Our target is a PPOX class F420-dependent oxidoreductase from an Acidimicrobiia bacterium.

Target sequence: MLTDKARRLAEGANYAVVSSVLPSGQPQSHVMWVDTDGSDILINTLEGRQKLKNMEANPLVTITIINGTDFFDWVEIRGRVTSIEDGEAATAHIDKLSEQYFGGPFGGPRSPRAILRIKPERIVEHEPG

Starting binder sequence: GIAERILRRFARKLKERYGVELSEDDIRFVARRVEGSSHFAIAFRALRELAELIYERDEEKGRKFAEYRRKIAEQFT

This is the structural model for those sequences.
Amino acid sequence: MLTDKARRLAEGANYAVVSSVLPSGQPQSHVMWVDTDGSDILINTLEGRQKLKNMEANPLVTITIINGTDFFDWVEIRGRVTSIEDGEAATAHIDKLSEQYFGGPFGGPRSPRAILRIKPERIVEHEPG
Amino acid sequence: GIAERILRRFARKLKERYGVELSEDDIRFVARRVEGSSHFAIAFRALRELAELIYERDEEKGRKFAEYRRKIAEQFT
Repeated sequence: MLTDKARRLAEGANYAVVSSVLPSGQPQSHVMWVDTDGSDILINTLEGRQKLKNMEANPLVTITIINGTDFFDWVEIRGRVTSIEDGEAATAHIDKLSEQYFGGPFGGPRSPRAILRIKPERIVEHEPG
Repeated sequence: GIAERILRRFARKLKERYGVELSEDDIRFVARRVEGSSHFAIAFRALRELAELIYERDEEKGRKFAEYRRKIAEQFT
């Protein structure tokens, strides 16, 4: 369940690091755009990317979100992927993420994309500086 | 500030790769439009504003810069 702080950070254009598990068991981390529907964290990627393969095979994910104007203010969200959605919804979602971060529609490949929905299971919050 | 520093980095890349010269007025204009955004968002929004500015002046260079902008944004998806 998202806390108020985690939700606020996920709704802004903040730094986010998404960590997934490679087939070897090695954590792999990516700096990514994130958003939320109020309950879960959402990310968007192209089909065929290694991070998507990781999360299809192993749903465990950690997300760190850092306030883009105060790096002492951040959260760690431990969770799991509960759904992967493609098609028109994923195309619409990359534009929504682009609006949050760029302030306009996404100019890169719009399809084939996937939305990964990550349900929070444990949240660790860190105090603003 | 931060917006101007980010814009000067992009201006160097534009000159080196595309032969695009940005004036100090161009840099200040774009900086004002992205000021107040988070540090992470400033970079993305600056790329958007620069792509529009360049495209208006030179459509072919604008298209090439839009490809560069797309590659950067794609890294975060």

Every structure and effect we discuss is a computer prediction rather than a measurement.

## Positions 39 and 40

We begin in the binder's third helix, with His39 to Glu and Phe40 to Pro. The starting design has no reliable placement on the target, so neither old residue has contacts we can describe. If we introduce both replacements, what we see is far tighter predicted binding, and this variant becomes the working design.

Glu39 lies against the target's Tyr15 and hydrogen-bonds to it, while its backbone bonds to that of target Gly68. Pro40 rests on target Ala13, Asn14 and Tyr15. Acids and proline both suit the start of a helix, which may help, but we cannot divide the credit.

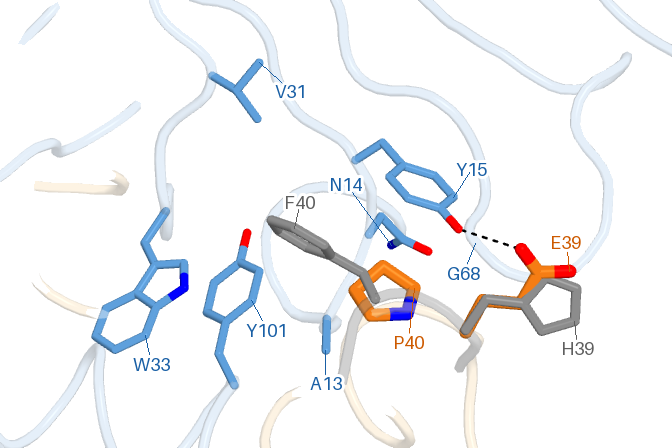
His39 to Glu and Phe40 to Pro near target Ala13, Asn14, Tyr15 and Gly68, with old side chains gray, new ones orange and target residues blue. Dashes in these pictures mark polar contacts in a single prediction; the description keeps to bonds found in a majority of the models.

## Position 72

Next is Ile72 to Val, in the binder's fourth helix, where isoleucine makes no lasting target contact. This variant will presumably bind on par with the working design, which we keep. Valine also stays clear of the target, so one carbon fewer seems to matter little.

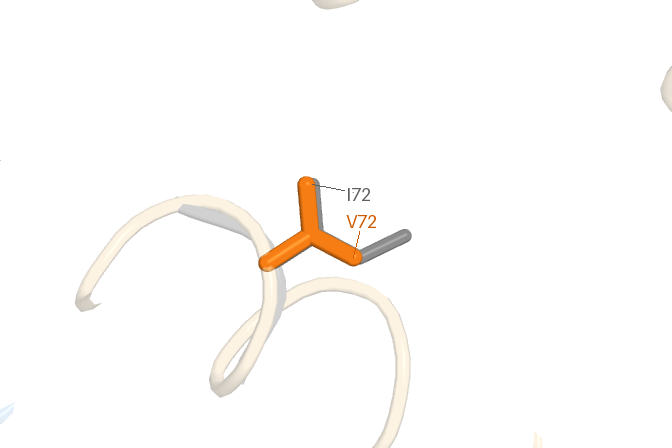
Ile72 to Val, with no target residue near enough to draw.

## Position 40

Now take Pro40 to Ala. The proline touches target Ala13, Asn14 and Tyr15. Given this replacement, the model expects diminished binding, so proline stays. Alanine reaches only Tyr15, and binder Ser38 loses its contact with target Gly68. The ring probably supplies both contact surface and a rigid backbone that positions its neighbors.

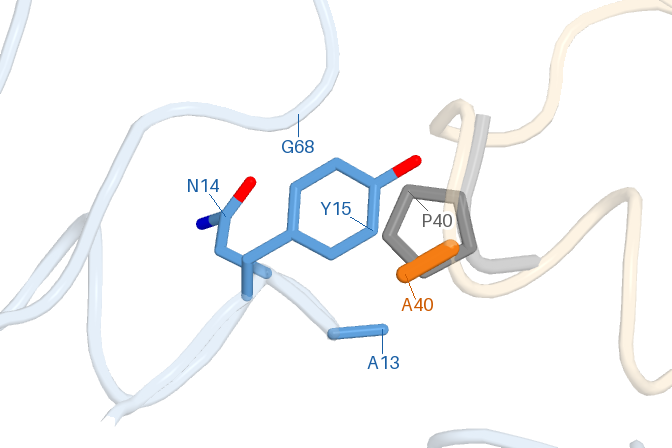
Pro40 to Ala beside target Ala13, Asn14, Tyr15 and Gly68.

## Positions 39 and 44

Here we pair Glu39 to Arg with Phe44 to Tyr. Glu39 bonds to target Tyr15 and Gly68, while Phe44, further along the same helix, sits against target Trp33, Tyr101 and Phe102. The pair is a large predicted loss for binding, and we drop it.

The binder no longer finds a dependable pose. Reversing a charge could be responsible, as could pushing a hydroxyl into an aromatic cluster.

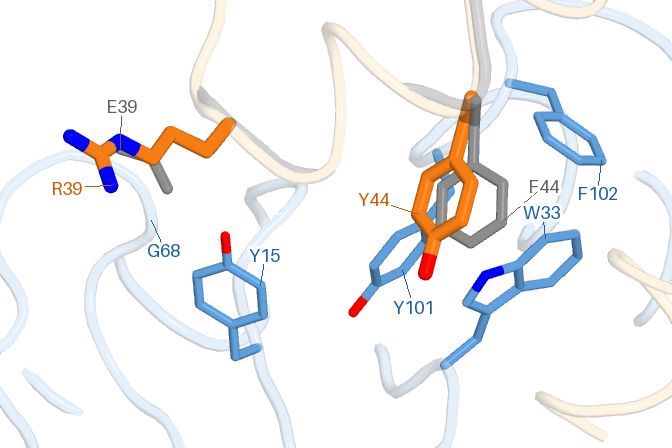
Glu39 to Arg and Phe44 to Tyr, with target Tyr15, Trp33, Gly68, Tyr101 and Phe102.

## Positions 45 and 70

This variant combines Arg45 to His, in the third helix, with Arg70 to Gln, in the fourth. Arg45 leans on target Phe102, and Arg70 on target Gly107 and Gly108. When we assess binding, the variant is predicted to bind much less strongly than the working design, and we set it aside.

His45 only grazes the target from Gln100 to Gly103, and Gln70 touches Phe102 and Gly107. Binder Arg69 and Glu74 gain contacts, but binder Ser38 and Arg48 let go of target Gly68 and Phe102, respectively. Histidine may be too short here, though either replacement could cause the shift.

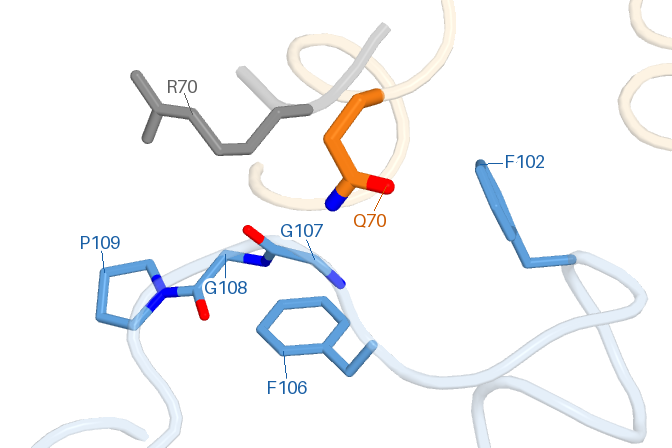
Arg70 to Gln near target Phe102 and Phe106 through Pro109.

## Position 76

At the end of the fourth helix we try Phe76 to Tyr. Phe76 lies over target Val31, Met32 and Trp33, with a backbone hydrogen bond to Trp33. With tyrosine in place, the target is engaged about as well as before in the prediction, and we keep phenylalanine. All those contacts survive, suggesting that the ring does the work and the hydroxyl is simply tolerated.

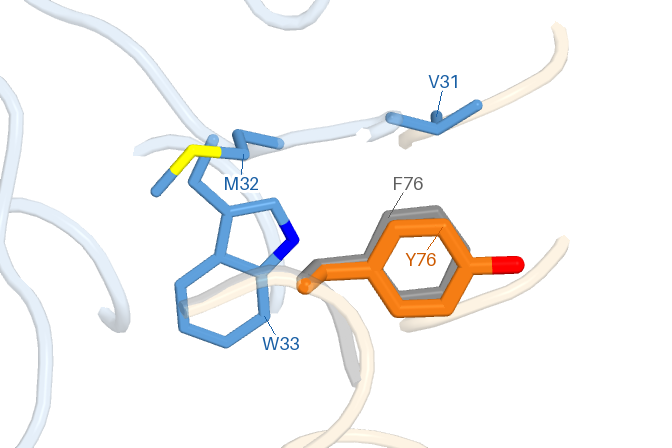
Phe76 to Tyr against target Val31, Met32 and Trp33.

## Positions 70 and 76

Consider Arg70 to Phe together with Phe76 to Leu. Arg70 touches the target's Gly107 and Gly108, and Phe76 covers its strand from Val31 to Trp33. If we introduce both, we see far looser predicted binding, so neither is kept.

The model cannot place this binder with any certainty. Leucine may be a poor substitute for a flat ring, or phenylalanine may be awkward beside the glycine loop.

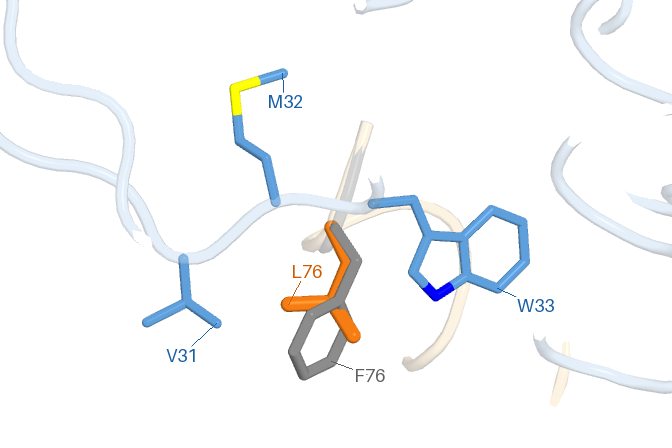
Phe76 to Leu with target Val31, Met32 and Trp33.

## Position 44

Now we make Phe44 to Ser, changing the residue that meets target Trp33, Tyr101 and Phe102. This variant will presumably bind far more weakly than the working design, and Phe44 stays.

No trustworthy pose remains, and this time a single replacement is responsible. A small polar side chain cannot cover those aromatic surfaces, so we infer that Phe44 is a hydrophobic anchor.

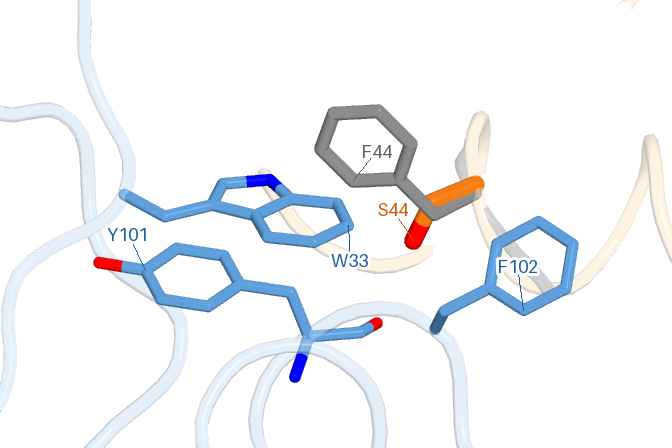
Phe44 to Ser laid onto the earlier design's pose, beside target Trp33, Tyr101 and Phe102.

## Position 70

We turn to Arg70 to Asp, where arginine rests on target Gly107 and Gly108. Given this replacement, the model expects improved binding, and the variant becomes our working design.

Asp70 touches only Gly107, but one helical turn away, binder Glu74 gains a salt bridge with target Arg49. Exchanging a positive charge for a negative one plausibly helps this face approach the target's arginine. The benefit appears to come through a neighbor.

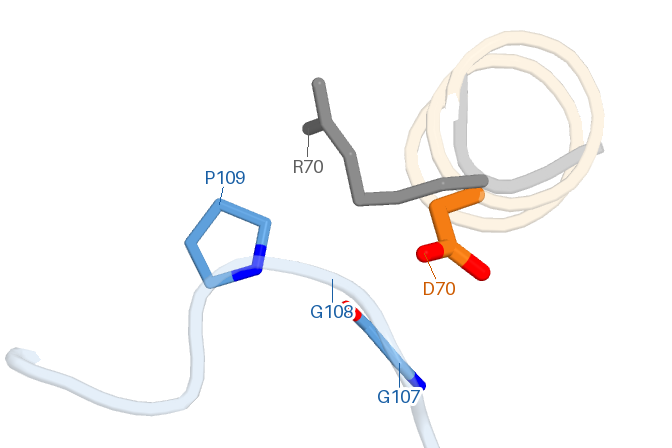
Arg70 to Asp beside target Gly107, Gly108 and Pro109.

## Position 38

In the loop before the third helix, we try Ser38 to Thr. Serine hydrogen-bonds to the backbone of target Ala13 and touches target Gly68. The replacement is computed to be roughly binding-neutral, so serine stays. Threonine preserves the bond and lies against target Ala13, Gly68 and Thr69. The shared hydroxyl probably matters more than the added methyl.

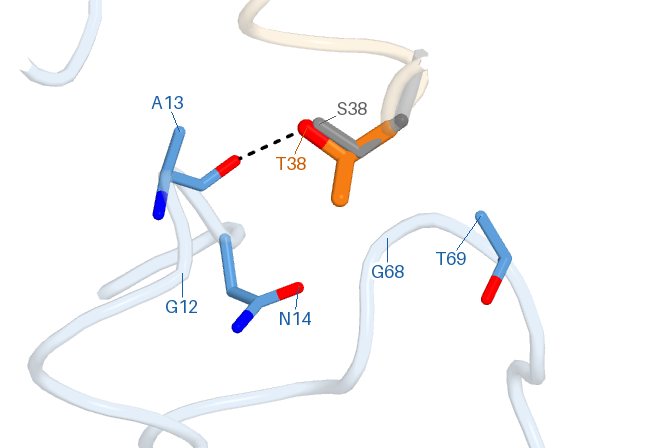
Ser38 to Thr among target Gly12, Ala13, Asn14, Gly68 and Thr69.

## Positions 39 and 69

Next come Glu39 to Lys and Arg69 to Phe. Glu39 bonds to target Tyr15 and Gly68, and Arg69, in the fourth helix, lies against target Phe102. Assessed against the target, this variant is predicted to bind much less strongly than the working design, and we discard it.

Lys39 keeps the Gly68 bond but abandons Tyr15, reaching instead to the target's Gly12 backbone and Thr69. Phe69 still meets Phe102. Binder Ser38 loses its bond to target Ala13, and fresh contacts with target Gly68 and Tyr101 apparently do not compensate. Both variants with a positive residue at 39 fare badly, but each carries a second replacement.

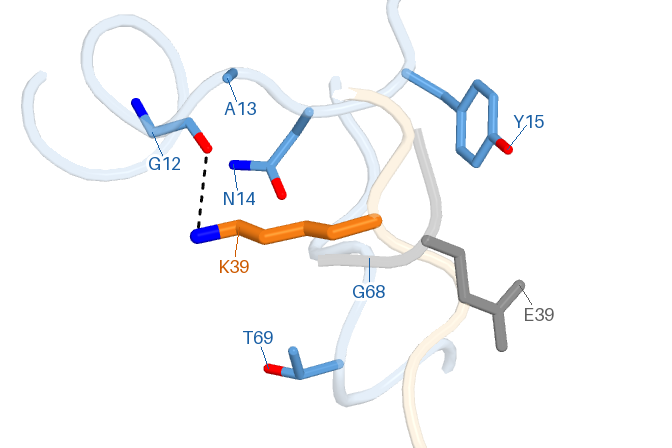
Glu39 to Lys near target Gly12 through Tyr15, Gly68 and Thr69.

## Positions 37 and 38

Back in the loop, we combine Ser37 to Lys with Ser38 to Thr. Ser37 just brushes target Thr69, while Ser38 bonds to target Ala13 and touches Gly68. With both in place, the target is engaged better in the prediction, and we adopt this as the working design.

Lys37 also only brushes Thr69, and Thr38 makes the contacts we saw earlier. Binder Pro40 trades target Ala13 for Tyr101, binder Arg45 bonds to the backbone of target Glu99, and binder Arg48 reaches target Gly103. Since Thr38 alone was neutral, Lys37 seems to contribute, alone or with threonine, perhaps by adjusting how the helix sits. Its own contacts do not explain the gain.

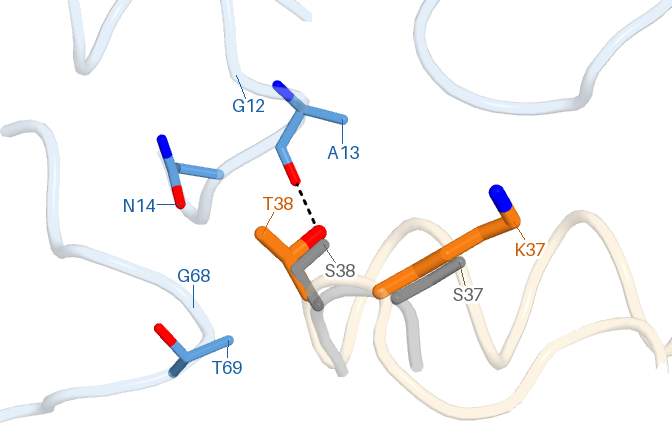
Ser37 to Lys and Ser38 to Thr near target Gly12 through Asn14, Gly68 and Thr69.

## Positions 38 and 70

Now we pair Thr38 to Val with Asp70 to Thr. Thr38 bonds to target Ala13 and touches Gly68 and Thr69, while Asp70 touches target Gly107. If we introduce these replacements, we see far looser predicted binding, and we keep neither.

Val38 retains Gly68 and Thr69 but loses Ala13, and binder Glu39 loses its backbone bond to target Gly68. Thr70 still touches Gly107. Valine has threonine's shape without its hydroxyl, which offers one explanation, but the lost charge at 70 may also count.

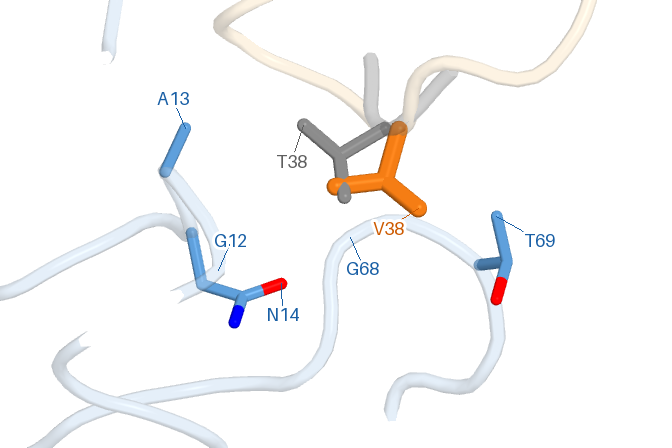
Thr38 to Val among target Gly12 through Asn14, Gly68 and Thr69.

## Positions 13 and 49

Take Lys13 to Leu in the binder's first helix and Glu49 to Leu in its third. Neither old residue has a persistent target contact. The variant will presumably bind on par with the working design, which stands. The leucines also stay off the target, so their hydrophobic surface likely adds nothing to the interface.

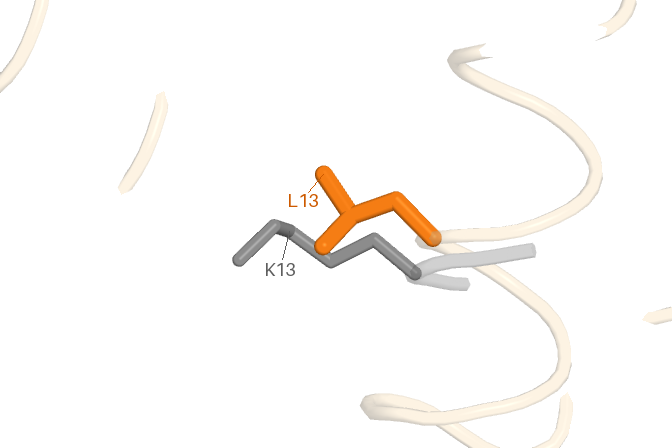
Lys13 to Leu, with no target residue within drawing range.

## Positions 43 and 63

Here we have Ala43 to Ile in the third helix and Arg63 to Glu in the fourth, both at positions without regular target contact. Given this pair, the model expects diminished binding, and we leave it behind. Neither new residue engages the target, yet binder Thr38 no longer nestles against target Ala13, which suggests an indirect effect.

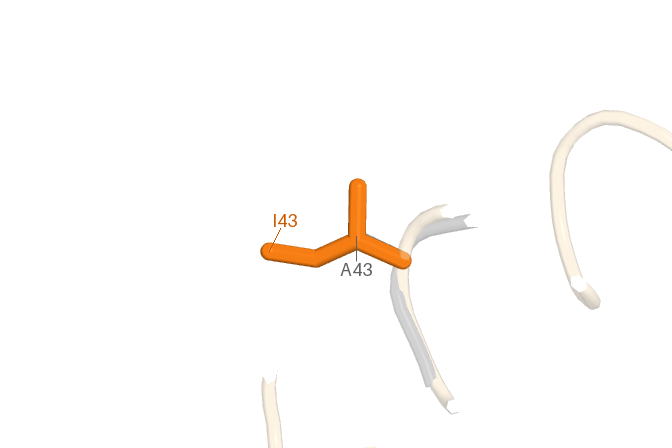
Ala43 to Ile, with no target residue close enough to show.

## Position 53

We move along the third helix for Leu53 to Ile, where leucine has no stable target contact. The replacement is predicted to be about binding-neutral, so leucine stays. Isoleucine is likewise out of contact, and the helix seems to accept this similar hydrophobic side chain.

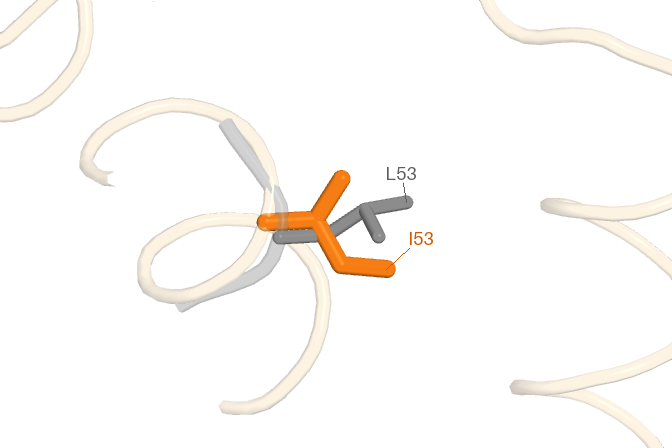
Leu53 to Ile, with no target residue near enough to draw.

## Position 43

Now we take Ala43 to Ile by itself, again starting from an alanine that stays off the target. When binding is assessed, this variant is predicted to bind less strongly than the working design, so we retain alanine.

Isoleucine alone is therefore enough to cause a loss. It has no steady target contact to explain this, but its branched bulk may disturb the binder's own packing next to Phe44.

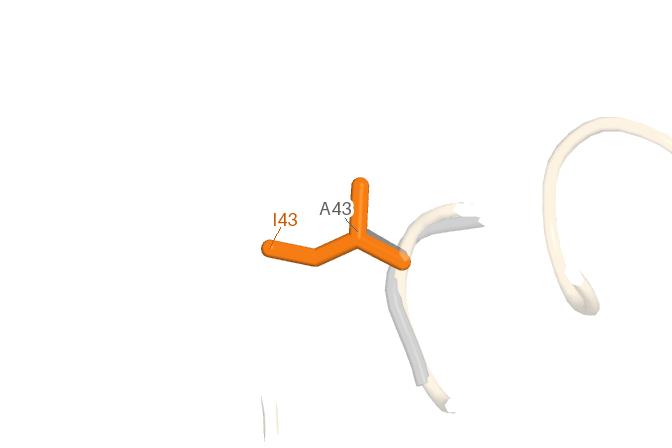
Ala43 to Ile on its own, with no target residue in range.

## Position 69

Consider Arg69 to Met, where the binder's arginine lies against target Phe102. With methionine in place, the target is engaged far worse in the prediction, and arginine stays.

Met69 still touches Phe102, binder Ala73 gains target Phe102 and Phe106, and binder Phe76 gains target Tyr15. Across the interface, though, binder Thr38 loses its hold on target Ala13 and Gly68. The variant containing Phe69 also lost the Ala13 bond, so arginine may help set the binder's orientation in a way these hydrophobic residues do not.

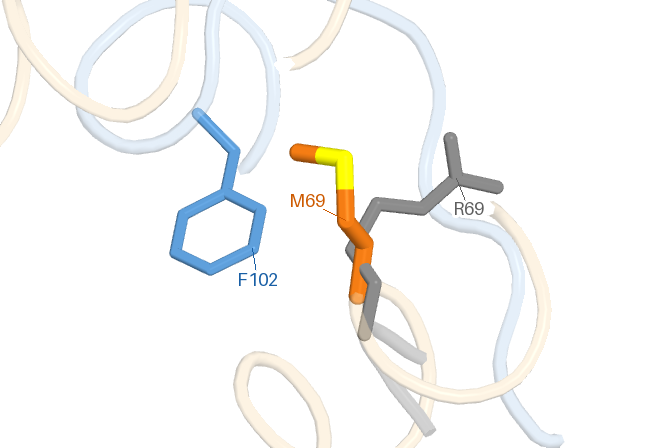
Arg69 to Met beside target Phe102.

## Position 72 again

We try Ile72 to Val on the current working design, where isoleucine still has no lasting target contact. If we introduce it, we see essentially steady predicted binding, and we keep isoleucine. Valine again stays away from the target, which probably explains the tolerance.

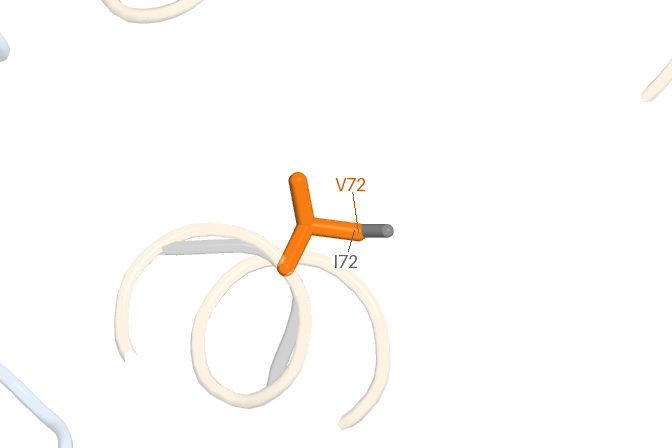
Ile72 to Val, with no target residue close enough to appear.

## What this target wants

The best design overall carries Ser37 to Lys, Ser38 to Thr, His39 to Glu, Phe40 to Pro and Arg70 to Asp. It has a confidently modelled interface and far better predicted binding than the start.

Final binder sequence: GIAERILRRFARKLKERYGVELSEDDIRFVARRVEGKTEPAIAFRALRELAELIYERDEEKGRKFAEYRDKIAEQFT

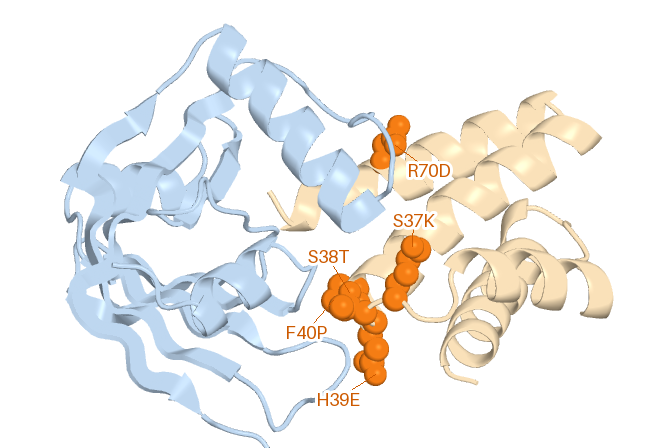
The final complex, with the target pale blue, the binder pale orange and side chains that differ from the start as orange spheres.

The predictions favor an aromatic core, with binder Phe44 against target Trp33, Tyr101 and Phe102, and phenylalanine or tyrosine at binder position 76 over target Val31 to Trp33. At one edge, they favor a small hydroxyl residue at 38 for the target's Ala13 backbone, followed by Glu39 and Pro40 against its Tyr15. Lys37 is favored in company with Thr38.

Around target Phe102, the favored design keeps Arg45, Arg48 and Arg69, with Arg69 the only one tested alone. It places Asp70 by target Gly107 and lets binder Glu74 pair with target Arg49. Binder Ala73 and Thr77, never varied, also touch target Trp33, and Thr77 bonds to target Lys51 and Arg113.

The predictions argue against serine at binder position 44, alanine at 40, isoleucine at 43 and methionine at 69. With less certainty, because the evidence comes from paired replacements, they also discourage a positive charge at 39, losing the hydroxyl at 38 and losing the ring at 76.